The target is the Cpl-7 lysozyme C-terminal domain-containing protein from Enterococcus. Every structure and every change in binding described here is computed, by a model that scores predicted interfaces; nothing has been measured.

Target sequence: MAKEVINGAWGNGDDRKKKLAAAGYSYDAVQAKVTELLKGSSSSQASTNPFANIVIDSNWDGELNGYLQRYYGTTVDKVISGQIKGDWNAGMTGIQFGTGGSDLVAAIQKDLGLKADRNMGPGTIRSMQAKAGTAVDRKITRPSALAKQIKTNLKTKGKPW

Starting binder: NEEERARRRLERLRREYERLKRELERLRTARELERAADRAQRAFEEVQDIIDEAPAVAEEAARLGDEMFRLLAAFLRAEDRAEREERRRQ

A model of the two together, with the target as the first chain:
Amino acid sequence: MAKEVINGAWGNGDDRKKKLAAAGYSYDAVQAKVTELLKGSSSSQASTNPFANIVIDSNWDGELNGYLQRYYGTTVDKVISGQIKGDWNAGMTGIQFGTGGSDLVAAIQKDLGLKADRNMGPGTIRSMQAKAGTAVDRKITRPSALAKQIKTNLKTKGKPW
Amino acid sequence: NEEERARRRLERLRREYERLKRELERLRTARELERAADRAQRAFEEVQDIIDEAPAVAEEAARLGDEMFRLLAAFLRAEDRAEREERRRQ
């Protein structure tokens, strides 16, 4: 098993190196750990989770918008548009103010069982915070515990909640 | 006491919501709709303050807050539509 990995798969090409680096192994005393990680962690997350390699920070930003847009299948432009400006969204980047609302916000609202009015107001933020299990203060601040938790959930289990 | 004060504020804001709702049906110009949107936003923000300050009425205030937020969005859409129509005529 370890010799097959050394000889066959991992001396060729960056993709194979990335998979081995994600598993974090070489040989010998690492052999049981490599096998365990490749079976348990890799199969549960890396092979089926498109978000396995995202960077976790505490910012609600265009990157988070893009991850959620991919998850919900809306246009991936990394922007939440058509929002009502207020102190509840002062910590966000990747947001545009106007009247049209956002397809991403509508998708989030439908997933949470809310009216899909396309505007991420304090009520929508409350529902996201409750679902994610963070402090529920109806605002997205900088840093945002909600943004950090959603990125963490995407990375670890492939979904925002 | 503070709970009684909060309930009176909430009753006043409920009446303002009903007035604004009727105005949405009546107002036509972008300027009228902009001023009504400003009133709706201030009322909404006061509702949020009540939720933070007065737990005893927070559930009722949250319901009014959701209603007021949707009304605010409706005013902003109506204002935008009126602006586009006014520009098209000019």

### Step 1: A62L

**Problem.** A62 sits on helix 3 of the binder. The incumbent, meaning the best design so far, is the starting binder. Does A62L leave its predicted binding intact?

**Solution.** Yes, and the model expects a large improvement. In the incumbent, A62 only grazes the target's R126. L62 packs against that residue properly. A likely reason is size: leucine offers much more nonpolar surface than alanine, enough to lie along the carbon-rich part of an arginine side chain. A62L is carried forward.

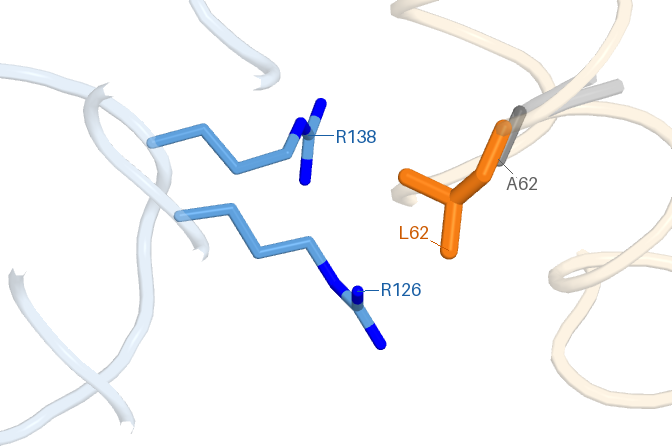
A62L in close-up, with the old side chain gray, the new one orange and the target's R126 and R138 blue. The close-ups each come from a single predicted structure, whose polar contacts are dashed; the description keeps to bonds found in a majority of the models.

### Step 2: I51Y with F69I

**Problem.** Two mutations arrive together: I51Y on helix 2 and F69I on helix 3. Could the pair give the binder a tighter predicted hold on the target?

**Solution.** No, the predicted hold is far looser, and the incumbent stays. There, I51 packs on the target's R138, while F69 covers I84, W88, N119, G121 and P122. With both mutations, the model finds no placement it trusts. Isoleucine lacks phenylalanine's aromatic ring, which may matter beside W88, but the two mutations are not separated here, so neither can be blamed alone.

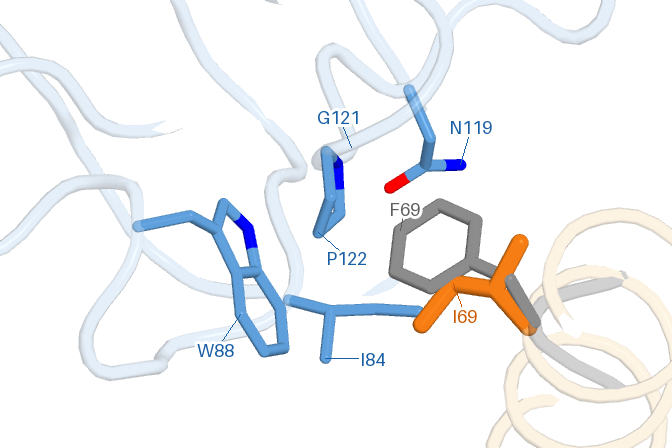
F69I, laid onto the earlier design's pose, with the target's I84, W88, N119, G121 and P122.

### Step 3: F44N

**Problem.** F44 is on helix 2. True or false: with F44N, the binder is no longer predicted to bind the target as well as the incumbent.

**Solution.** True; it is predicted to bind far less well, and the mutation is dropped. F44 packs on the target's W88 and P122. With N44, no dependable pose emerges. The probable cause is polarity: asparagine is small and polar, a poor substitute for an aromatic ring against tryptophan and proline.

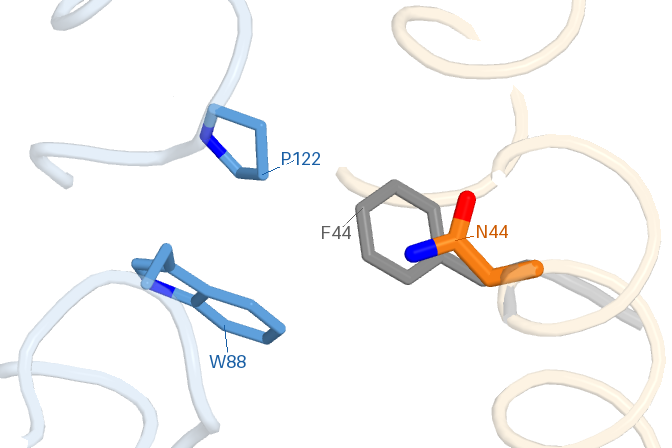
F44N, laid onto the earlier design's pose, beside the target's W88 and P122.

### Step 4: R77H

**Problem.** R77 lies on helix 3. Does R77H leave predicted binding intact?

**Solution.** Yes, essentially untouched, and with no gain the incumbent is kept. R77 packs on the target's T99, whereas H77 makes only slight contact with it. Since most of that contact disappears at no predicted cost, it probably contributes little to the hold.

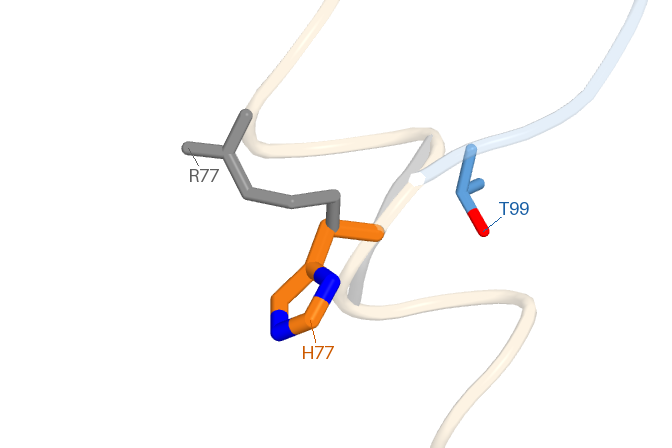
R77H in close-up, with the target's T99.

### Step 5: D52G with F69Y

**Problem.** D52G on helix 2 is paired with F69Y on helix 3. Could this combination tighten the predicted hold?

**Solution.** No, the model expects a much looser hold, and the incumbent stands. Its D52 forms a salt bridge with the target's R138, and its F69 packs across I84, W88, N119, G121 and P122. The double mutant yields no reliable pose. Glycine has no charged side chain to pair with R138, which may explain part of the loss; how much F69Y adds cannot be told from this pair.

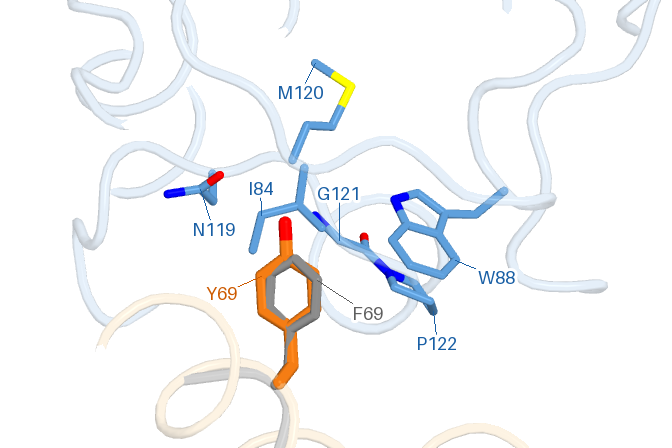
F69Y, laid onto the earlier design's pose, with the target's I84, W88, N119, M120, G121 and P122.

### Step 6: A73Q

**Problem.** A73 is another helix 3 residue. True or false: with A73Q, the binder is no longer predicted to bind as well as the incumbent.

**Solution.** True, it is predicted to bind far less well, so A73 remains. Alanine here makes just a light contact with the target's I84. With glutamine, the model cannot settle on a pose. Glutamine is both larger and more polar, and either property could be unwelcome beside an isoleucine.

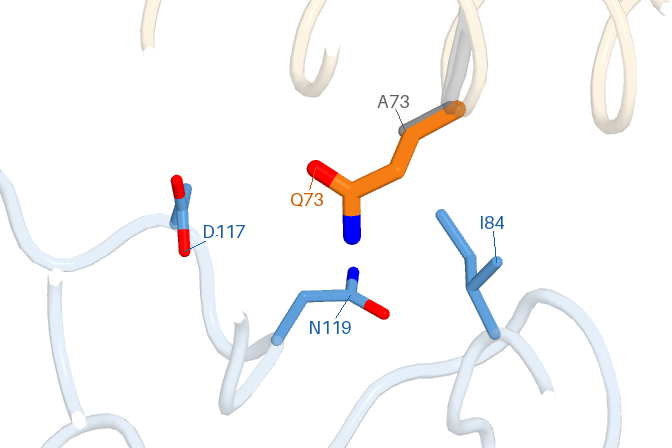
A73Q, laid onto the earlier design's pose, with the target's I84, D117 and N119.

### Step 7: Q41R

**Problem.** Q41 is on helix 2. Does Q41R leave predicted binding intact?

**Solution.** No, it severely impairs binding in the model's estimate, and the incumbent keeps Q41. That glutamine has only a faint contact with the target's K85, and R41 comes with no credible pose at all. Bringing a positive charge near a lysine could be unfavorable, but losing so slight a contact does not by itself account for so large a drop.

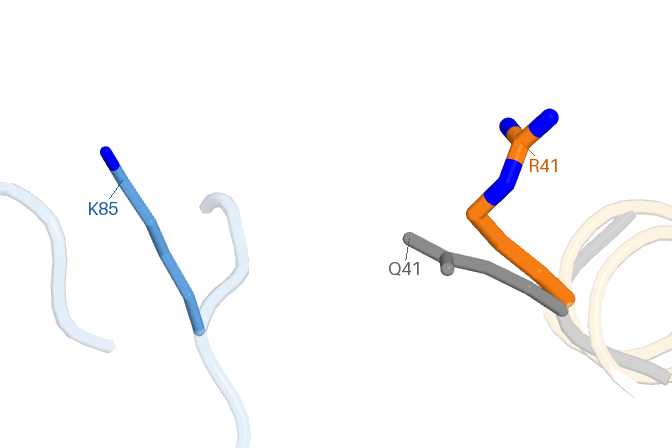
Q41R, laid onto the earlier design's pose, near the target's K85.

### Step 8: D52P with D66V

**Problem.** D52P on helix 2 comes with D66V on helix 3. Could the two together give a tighter predicted hold?

**Solution.** No, a far looser one is predicted, and both are discarded. In the incumbent, D52 holds the target's R138 through a salt bridge, while D66 merely brushes G123. The double mutant has no trustworthy pose. Proline cannot replace aspartate's charge and also tends to disrupt helices, so D52P is a plausible culprit, though the pair leaves the blame unsettled.

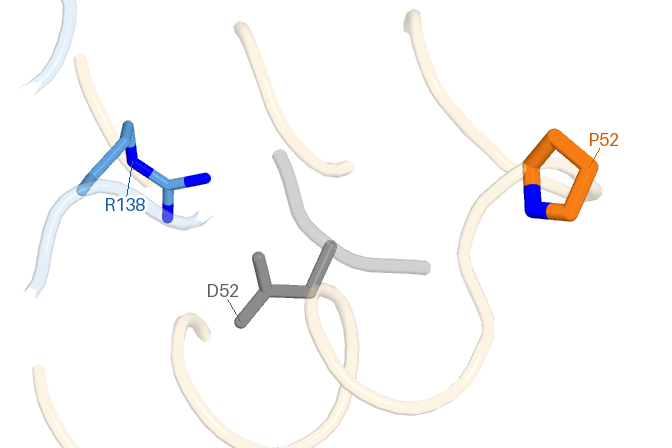
D52P, laid onto the earlier design's pose, beside the target's R138.

### Step 9: R70K

**Problem.** R70 sits on helix 3. True or false: with R70K, the binder is no longer predicted to bind as well as the incumbent.

**Solution.** True, it is predicted to bind much less well, and R70 is retained. The arginine packs on the target's K115 despite the like charges. K70 leaves the model without a confident arrangement. Lysine keeps the positive charge, so charge alone cannot explain the result, and the contacts offer no clear reason.

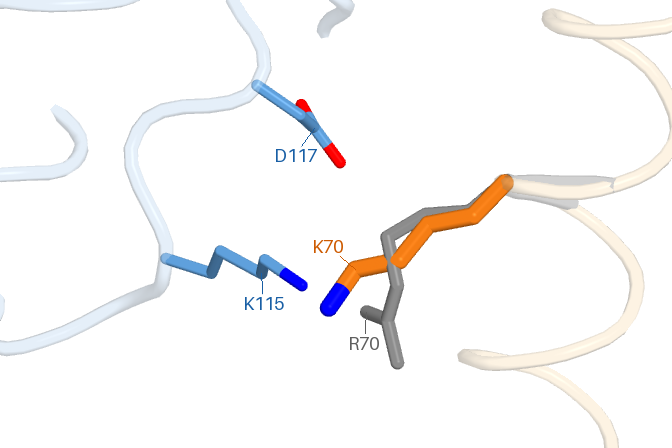
R70K, laid onto the earlier design's pose, with the target's K115 and D117.

### Step 10: R14E with E79R

**Problem.** R14E on helix 1 and E79R on helix 3 swap charges at two binder positions. Does the pair leave predicted binding intact?

**Solution.** Yes, and it is predicted to improve it. Neither position has a steady contact with the target before or after. The one recorded gain is elsewhere: the binder's D80 now packs on the target's T99. That is a thin explanation, and the two mutations cannot be credited separately. Both join A62L in the new incumbent.

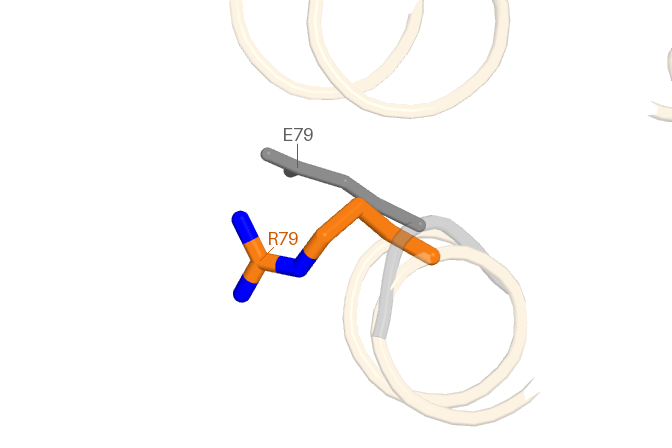
E79R in close-up, where no target residue is near enough to be drawn.

### Step 11: A56L

**Problem.** A56 lies in a loop of the binder. Could A56L give a tighter predicted hold on the target?

**Solution.** No, the predicted hold stays similar, and the incumbent is unchanged. Neither A56 nor L56 has a steady contact with the target. Extra nonpolar bulk probably brings little when it has no partner across the interface.

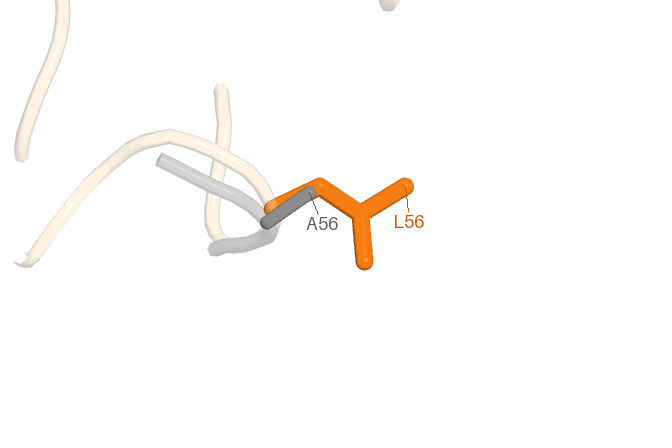
A56L in close-up, with no target residue close enough to be drawn.

### Step 12: I51Y

**Problem.** I51Y on helix 2 now appears by itself. True or false: the binder is no longer predicted to bind as well as the incumbent.

**Solution.** True, it is predicted to bind less well, so I51 stays. Y51 still packs on the target's R138, just as I51 does, but the binder's Q48 loses its packing on P122. Perhaps the larger tyrosine disturbs its surroundings. In step 2 this mutation was tied to F69I; here it is unfavorable alone, in the newer background.

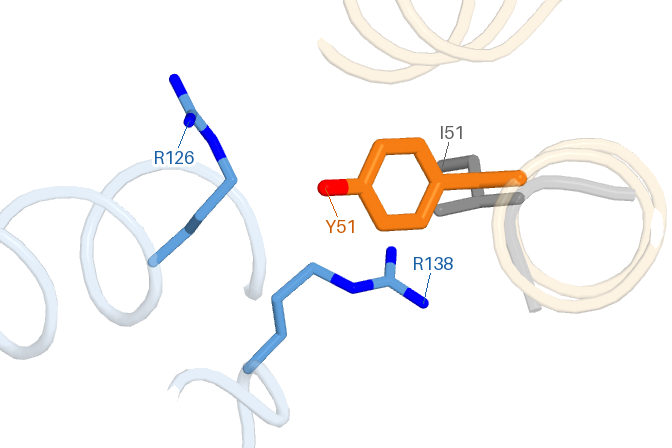
I51Y in close-up, with the target's R126 and R138.

### Step 13: A73G

**Problem.** Position 73 on helix 3 returns, this time as A73G. Does it leave predicted binding intact?

**Solution.** Yes, essentially untouched, and the incumbent holds its place. A73 has slight contacts with the target's I84 and N119; G73 keeps only the one with I84. Alanine's side chain is so small that removing it probably sacrifices little, in contrast to the large predicted loss when bulkier, polar glutamine was placed here.

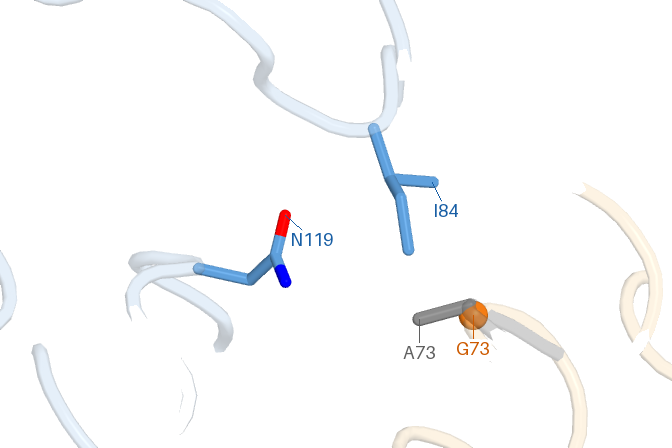
A73G in close-up, with the target's I84 and N119.

### Step 14: D52R

**Problem.** Helix 2's D52 is changed alone, to arginine. Could D52R give a tighter predicted hold?

**Solution.** No, a far looser hold is predicted, and D52 remains. The aspartate's salt bridge with the target's R138 is gone, and R52 scarcely meets that residue. The likely reason is charge: an attractive pair has become two positive side chains that repel. Unlike the earlier D52 mutations, this one has no partner to confuse the reading.

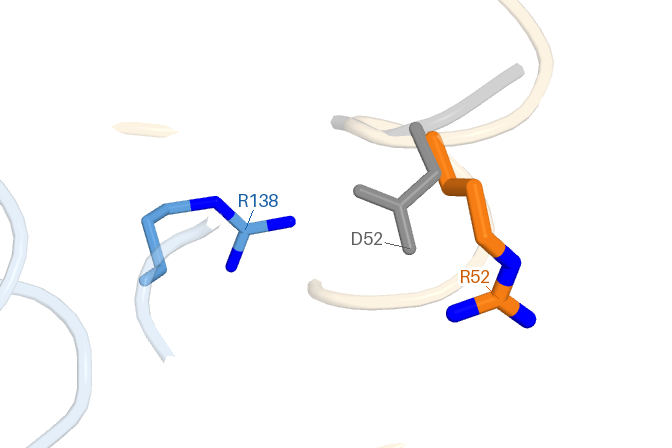
D52R in close-up, with the target's R138.

### Step 15: L72K

**Problem.** L72 belongs to helix 3. True or false: with L72K, the binder is no longer predicted to bind as well as the incumbent.

**Solution.** True, it is predicted to bind far less well, and the leucine is kept. Both L72 and K72 pack on the target's I84, so the contact list looks unchanged. The difference probably lies in its quality: lysine brings a positive charge to a nonpolar neighbor.

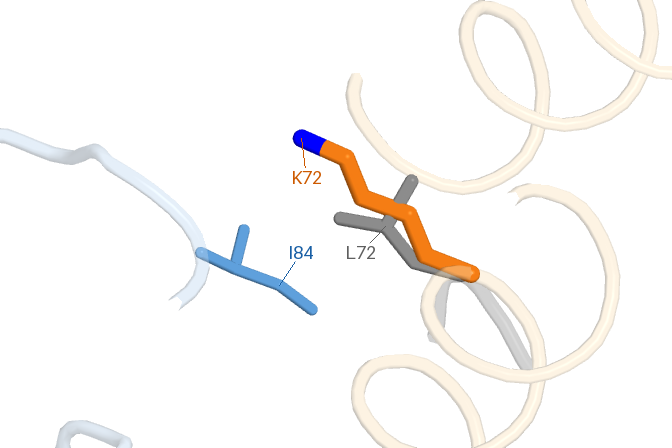
L72K in close-up, with the target's I84.

### Step 16: Q41R

**Problem.** Q41R on helix 2 is tried again, now on an incumbent that carries A62L, R14E and E79R. Does it leave predicted binding intact?

**Solution.** Yes, and it is predicted to improve it. Q41 only skims the target's K85, whereas the side chain of R41 hydrogen-bonds to K85's backbone. The binder's F69 gives up its packing on P122, apparently a tolerable price. A backbone partner may let arginine be useful despite lysine's like charge. Step 7 gave the opposite verdict without R14E and E79R, so the benefit may depend on background, and confidence in it should be modest. Q41R is carried forward.

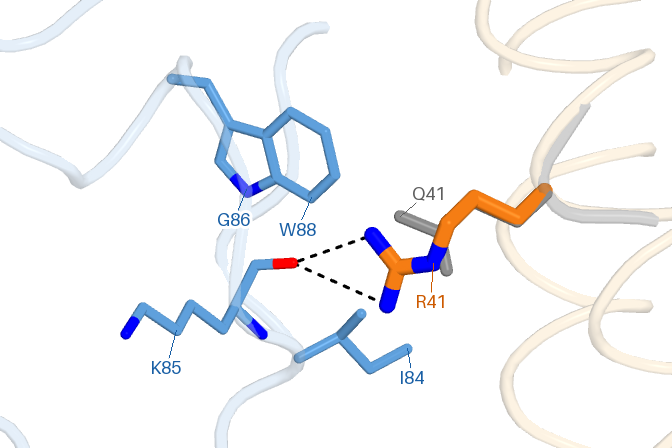
Q41R in close-up, with the target's I84, K85, G86 and W88.

### Step 17: D66T with R70F

**Problem.** D66T and R70F, both on helix 3, are made together. Could they give a tighter predicted hold?

**Solution.** No, the predicted hold is far looser, and the incumbent survives. Its R70 packs on the target's K115 and D117 and forms a salt bridge with D117; its D66 barely reaches G123. The double mutant has no convincing pose. Phenylalanine cannot form that salt bridge, a probable part of the loss, although D66T is not isolated.

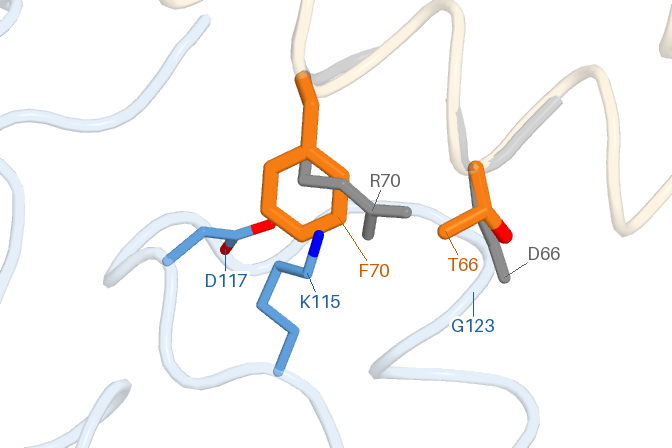
R70F and D66T, laid onto the earlier design's pose, with the target's K115, D117 and G123.

### Step 18: Q48H with F69W

**Problem.** Q48H on helix 2 is combined with F69W on helix 3. True or false: the binder is no longer predicted to bind as well as the incumbent.

**Solution.** True, it is predicted to bind much less well, and neither mutation is kept. Yet the new residues are well connected. H48 packs on the target's P122 and R138 and hydrogen-bonds to R138; W69 keeps F69's contacts, adds P122 and hydrogen-bonds to D117. Elsewhere, the binder's R70 loses its packing on K115 and D117 and its salt bridge with D117, while E45 comes near the like-charged D87. Losing the salt bridge may outweigh the gains, but the two mutations cannot be judged separately.

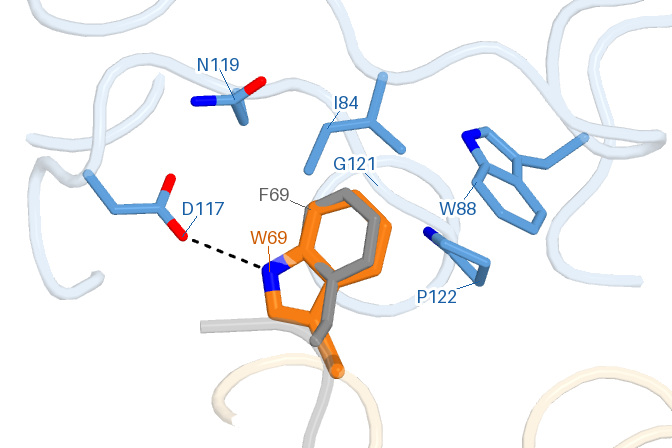
F69W in close-up, with the target's I84, W88, D117, N119, G121 and P122.

### The final design

The last incumbent is the overall best, carrying R14E, Q41R, A62L and E79R, and it is predicted to bind far better than the starting binder.

Final binder: NEEERARRRLERLEREYERLKRELERLRTARELERAADRARRAFEEVQDIIDEAPAVAEEALRLGDEMFRLLAAFLRARDRAEREERRRQ

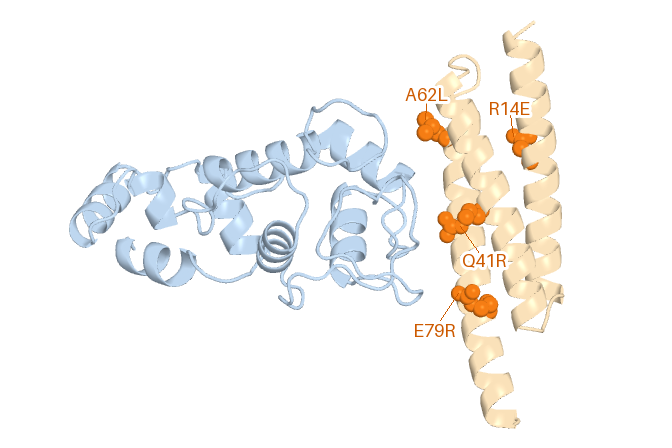
The whole final complex, with the target pale blue, the binder pale orange and the side chains that differ from the start shown as orange spheres.

### What this target wants from a binder

The predictions favor a nonpolar core framed by well-placed charges. At position 44, an aromatic side chain suits the target's W88 and P122, and polar asparagine fails. Position 69 appears to want phenylalanine, though isoleucine, tyrosine and tryptophan were each tried only alongside another mutation. Position 72 calls for an uncharged, nonpolar residue against I84, and position 62 gains from leucine beside R126.

Position 52 should be acidic to pair with R138; arginine there is the clearest thing to avoid. Position 70 favors arginine, which reaches D117, and even lysine is predicted to be costly. Arginine at 41 can help by bonding to K85's backbone, but only in one of two backgrounds. Isoleucine is preferred to tyrosine at 51, and position 73 should stay small.

Positions 56 and 77 look tolerant of the changes tried. The gain from R14E with E79R is a reminder that predicted improvement can come from residues that never touch the target, for reasons the contacts leave open.